The target is a DUF1772 domain-containing protein from Unionidae.

Target sequence: MKSIALADALKLGAVGCTGLFAGNAMYINLVDIPSKINLDIKFLLASWKDAFHRAKKIQGSLVVLGAACGYGAYYFEVPSNKCKMYLIASTAFLSLWPYTILFMFPDIEKLCENDCLEKREESWIRDKIRAWNTKHMFRTVVSIASFGAFTFALWVHG

Starting binder: DEAEELLEKAKRLLKKAKKLKKDGDKDGAGDTLAELTITLAALIWVDDDNDKEIFKIFVEAIATPA

Every structure and effect on binding described here is computed, not measured.

## Round 1: positions 45 and 51

Q: Binder W45 rests against target K57 and I58, while binder D51 forms a salt bridge with target K56 and touches F105. How should W45->T/D51->S rank against the starting sequence?

A: Level in predicted binding, so the start remains the parent sequence. T45 keeps only target K57, while S51 trades aspartate's contacts for a hydrogen bond to target W97, which binder F58 now also touches. Losses and gains may cancel.

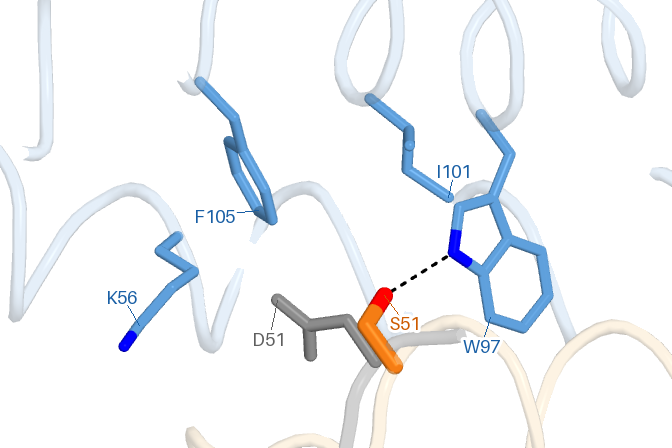
D51->S beside target K56, W97, I101 and F105, with the old side chain gray, the new one orange and target residues blue. Here and below, any dashes link polar atoms that lie close in one sampled model; some don't hold up in repeat predictions, and the text doesn't count them.

## Round 2: position 55

Q: Binder F55, in helix 3, lies against target L94, W97 and P98. Is F55->A worth making?

A: Probably not; binding is predicted to fall. The variant cannot be placed confidently on the target, perhaps because a methyl group leaves this hydrophobic patch uncovered.

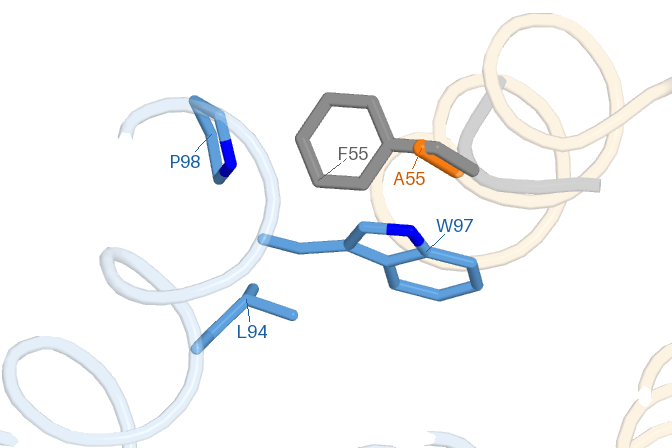
F55->A with target L94, W97 and P98.

## Round 3: position 65

Q: Binder P65, at the end of helix 3, contacts target Y75. Does P65->A bind less well than the parent sequence?

A: No, it is predicted to bind better and becomes the parent sequence. A65 only grazes target Y75, so contacts do not explain the gain. Alanine may suit the helix end better than rigid proline.

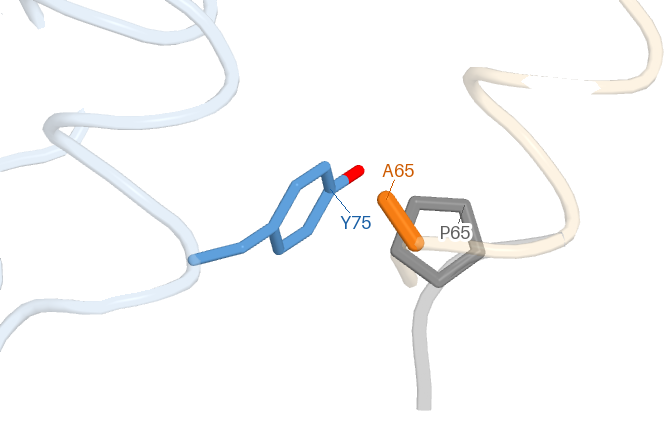
P65->A with target Y75.

## Round 4: position 47

Q: Binder D47, in a loop, brushes target K56. How does D47->Y alter recognition of the target?

A: Predicted recognition is essentially unchanged, and the replacement is not kept. Y47 also just brushes target K56. Binder D48 loses its salt bridge to that lysine, apparently at little cost.

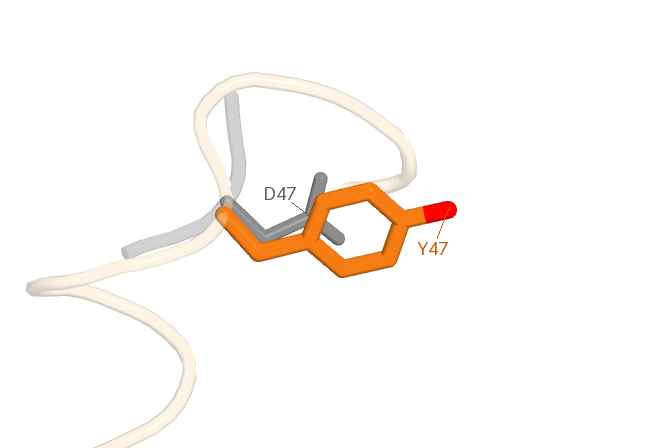
D47->Y, with no target residue close enough to draw.

## Round 5: positions 55 and 66

Q: Binder F55 covers target L94, W97 and P98, and the binder's terminal A66 meets target Y75. Is binding diminished in F55->A/A66->T?

A: Yes, greatly, according to the prediction, and no reliable pose emerges. F55->A was unfavorable alone and probably contributes, but threonine's share is not isolated.

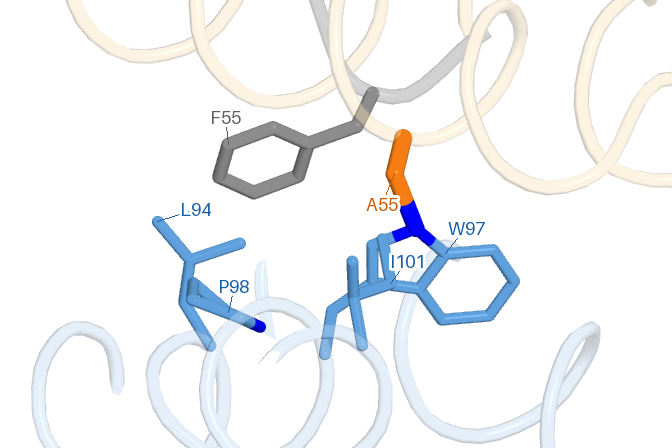
F55->A with target L94, W97, P98 and I101.

## Round 6: position 58

Q: Binder F58, in helix 3, nestles among target V64, A67, A68 and L94. Where should F58->A rank against the parent sequence?

A: Far below it in predicted binding, with the binder's placement uncertain. The ring spans small and aliphatic target side chains, and alanine probably leaves a gap between them.

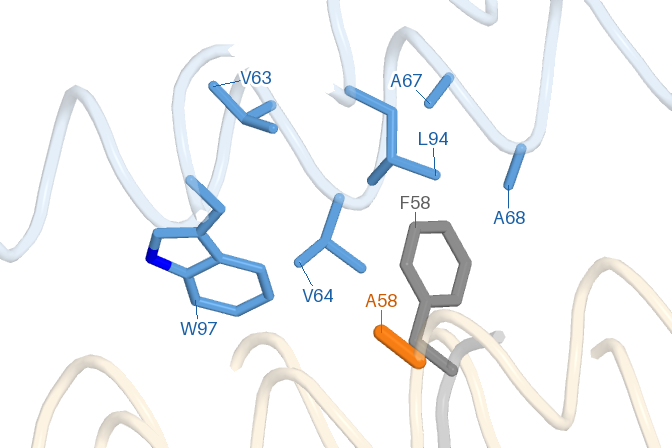
F58->A with target V64, A67, A68, L94 and W97.

## Round 7: positions 30 and 51

Q: Binder G30, in helix 2, scarcely reaches target F76, and binder D51 pairs with target K56 and touches F105. Is G30->R/D51->T worthwhile?

A: Probably, yes. A gain in binding is predicted, and this becomes the parent sequence. R30 lies against target L6 and F76, while T51 keeps target F105 without the salt bridge. Arginine's long chain may add useful packing, and threonine may suit its nonpolar neighbors, but neither can be credited alone.

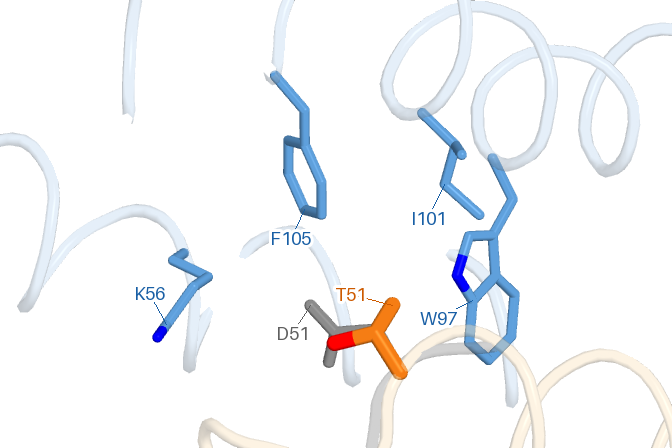
D51->T with target K56, W97, I101 and F105.

## Round 8: position 55

Q: Binder F55 still sits on target L94, W97 and P98. Does F55->V bind less well than the parent sequence?

A: Yes, far less well in the prediction, and without a dependable pose. Hydrophobicity alone seems insufficient: valine, like alanine, lacks the ring's reach and flat face.

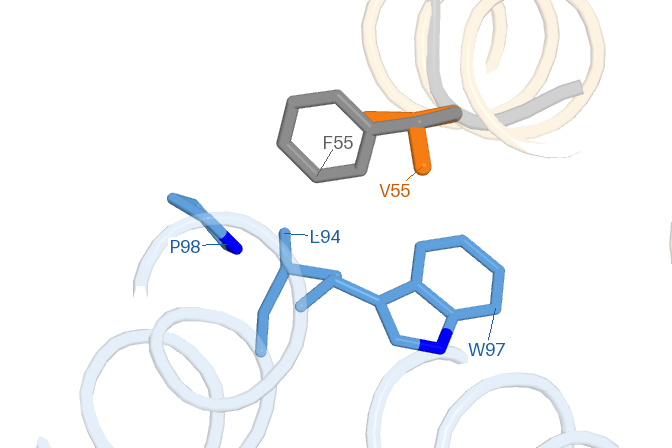
F55->V with target L94, W97 and P98.

## Round 9: position 30

Q: Binder R30 leans on target L6 and F76. What does R30->F do to recognition?

A: Modelled recognition is about the same, so arginine stays. F30 touches the same target residues, suggesting that this spot does not need a positive charge.

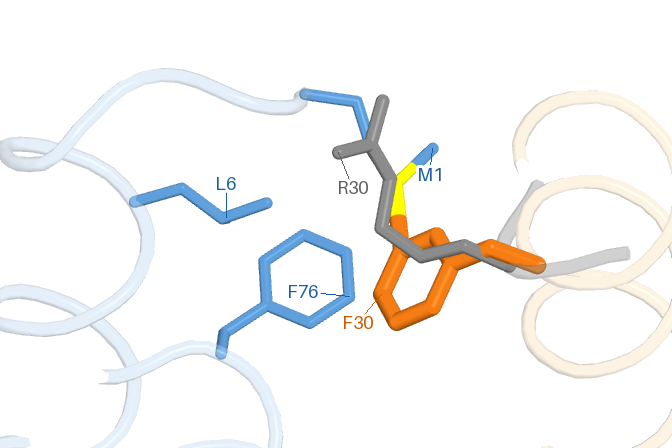
R30->F with target M1, L6 and F76.

## Round 10: position 66

Q: Binder A66, just beyond helix 3, rests on target Y75. Is binding diminished by A66->M?

A: Yes, it is predicted to drop sharply. Methionine may be too long for this spot, though with no trustworthy pose the cause is uncertain.

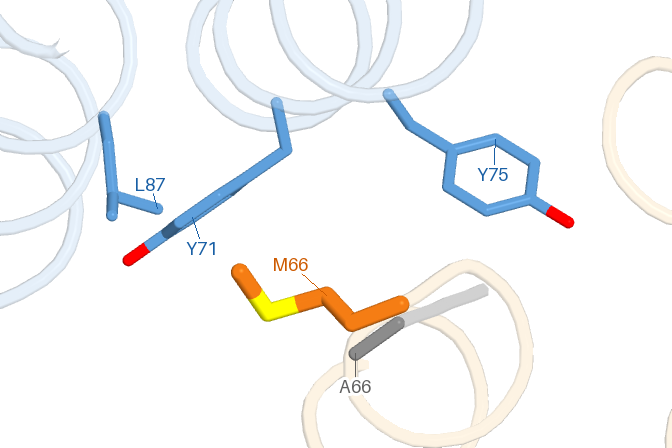
A66->M with target Y71, Y75 and L87.

## Round 11: position 41

Q: Binder A41, in helix 2, sits against target L65. How should A41->Y rank against the parent sequence?

A: Far below it for predicted binding, and the complex cannot be modelled with confidence. Alanine lets helices approach closely, and a bulky tyrosine probably forces them apart.

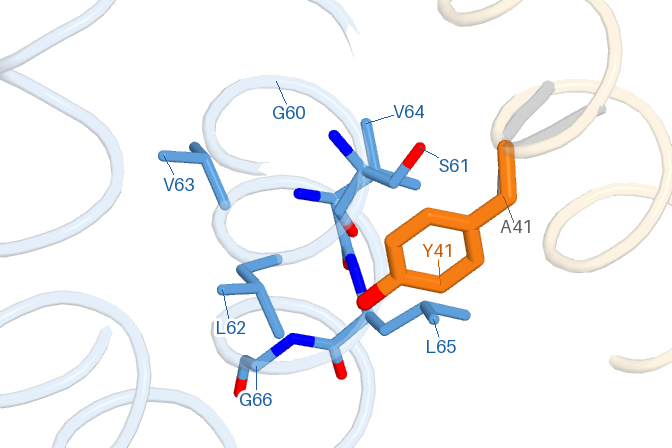
A41->Y laid onto the earlier design's pose, with target residues G60 through G66.

## Round 12: position 44

Q: Binder I44, in helix 2, contacts target G60, V64 and W97. Is I44->V worth a try?

A: Probably, yes. A large gain in binding is predicted, making this the parent sequence. V44 keeps target G60 and W97 but gives up V64. Binder A41 now touches target V64 and makes a backbone hydrogen bond with target S61. Shedding a methyl group may let helix 2 settle closer.

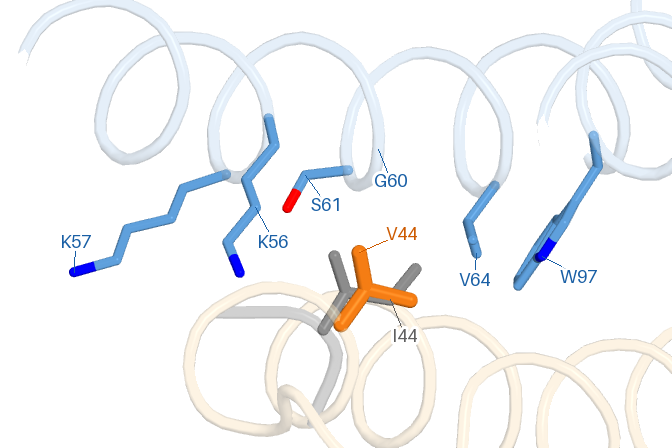
I44->V with target G60, S61, V64 and W97.

## Round 13: position 62

Q: Binder I62, in helix 3, lies on target Y71. Does I62->V bind less well than the parent sequence?

A: Yes, weaker binding is predicted. V62 still touches target Y71 but may cover less of its ring. The trim that helps at position 44 does not transfer here.

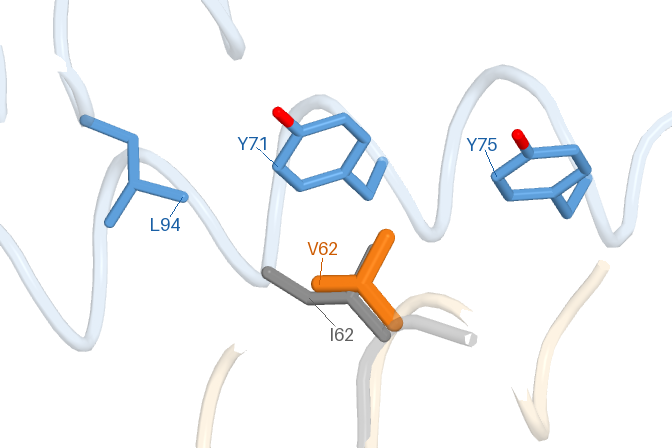
I62->V with target Y71, Y75 and L94.

## Round 14: positions 51 and 62

Q: In the current parent sequence, T51 touches target W97, I101 and F105, and I62 touches target Y71. How does T51->Y/I62->V alter recognition?

A: Recognition is predicted to worsen. Y51 hydrogen-bonds to target K56, makes a backbone hydrogen bond with W97 and keeps F105, but loses I101. V62 retains target Y71, while binder F58 loses target W97. I62->V alone is also unfavorable, so tyrosine's effect is unclear, but its new bonds do not rescue the pair.

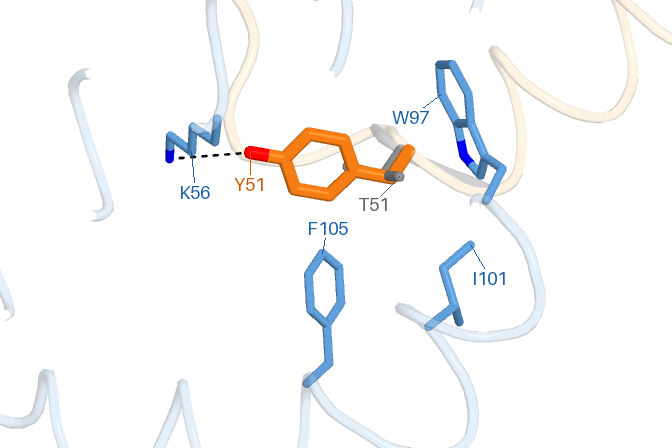
T51->Y with target K56, W97, I101 and F105.

## Round 15: position 47

Q: The binder's loop residue D47 now has no lasting target contact. Is binding diminished in the D47->S variant?

A: Yes, predicted binding is greatly diminished. S47 makes no steady contact either, and binder A41 loses target V64. An indirect effect through the loop is possible, but tyrosine was tolerated here in an earlier parent sequence, and the contacts do not explain so large a drop.

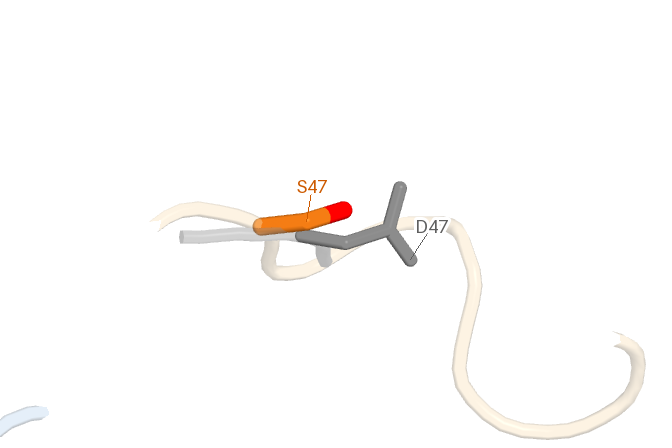
D47->S, with no target residue near enough to show.

## Round 16: position 61

Q: Binder A61, in helix 3, has no regular contact with the target. How should A61->G rank against the parent sequence?

A: Level with it in computed binding, so alanine stays. G61 likewise makes no stable contact, which probably explains the tolerance.

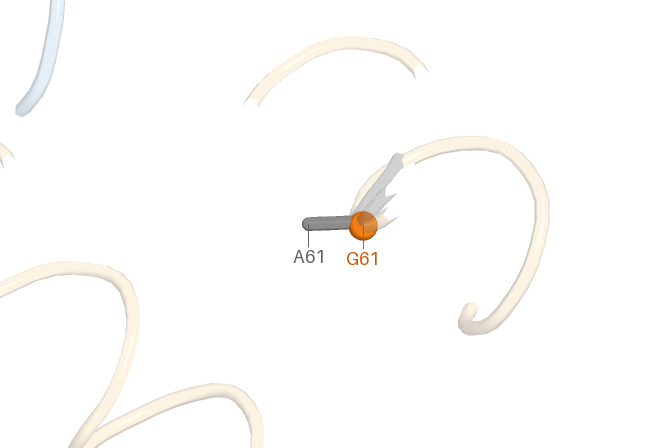
A61->G, with no target residue within drawing range.

## Round 17: position 52

Q: Binder K52, in helix 3, rests against target I101. Is K52->F worth making?

A: Probably not; binding is expected to weaken. F52 touches the same target isoleucine, so contacts offer no clear explanation. Lysine's flexible chain may fit better than a rigid ring.

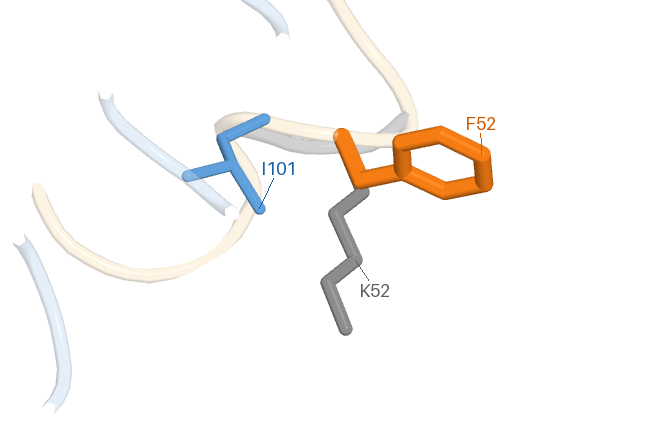
K52->F with target I101.

## Round 18: position 55

Q: Binder F55 lies across target L94, W97 and P98. Does F55->Q bind less well than the parent sequence?

A: Yes, much weaker binding is predicted. Q55 reaches target W97 and P98 but misses L94, and binder A41 loses target V64. A polar amide seems a poor substitute for the ring, which apparently supplies both size and nonpolar surface.

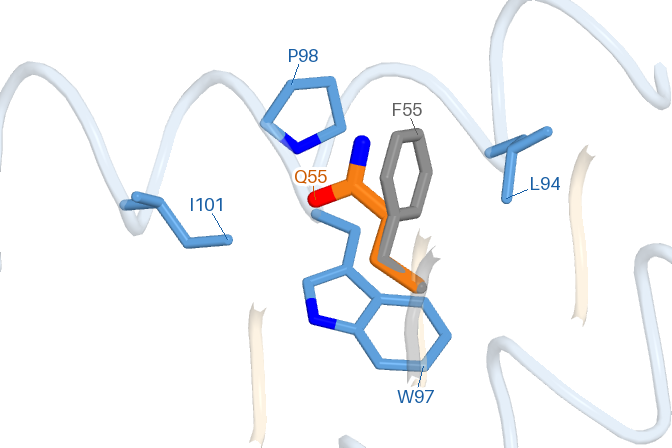
F55->Q with target L94, W97, P98 and I101.

## The resulting design

The best design comes from round 12 and carries G30->R/I44->V/D51->T/P65->A. It is predicted to bind far better than the start, with a confidently modelled interface.

Final binder: DEAEELLEKAKRLLKKAKKLKKDGDKDGARDTLAELTITLAALVWVDDDNTKEIFKIFVEAIATAA

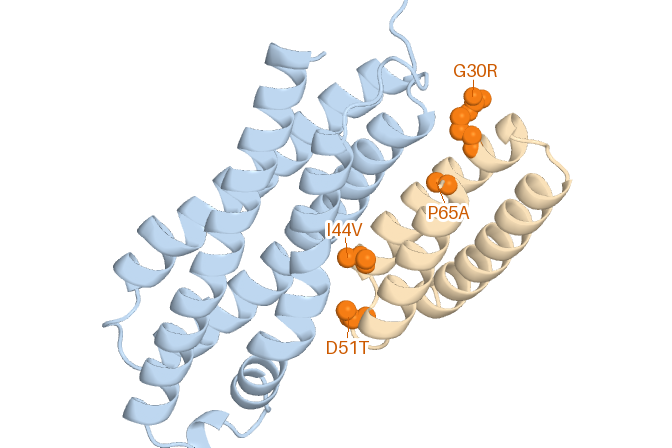
The final complex, with the target pale blue, the binder pale orange and side chains that differ from the start as orange spheres.

## What the predictions favor

The predictions favor a largely hydrophobic face on binder helix 3. Phenylalanine at 55 covers target L94, W97 and P98, and phenylalanine at 58 meets target V64, A67, A68, L94 and W97. Isoleucine at 62 is preferred over valine against target Y71.

On helix 2, they favor small side chains close to the target helix: alanine at 41 by target S61, V64 and L65, and valine at 44 by target G60 and W97. Binder T37, W45, D48 and I54 also contact the target, but none was replaced alone.

Around this core, the favored binder has alanine at 65 and 66, lysine at 52, and arginine or phenylalanine at 30 against target L6 and F76. Threonine at 51, supported only together with R30, suggests that a salt bridge from this position to target K56 is dispensable.

The predictions argue against shrinking either central phenylalanine, putting a polar group at 55, or adding bulk at 41 or 66. They also disfavor phenylalanine at 52 and serine at 47, a loop position that can matter even without a steady target contact.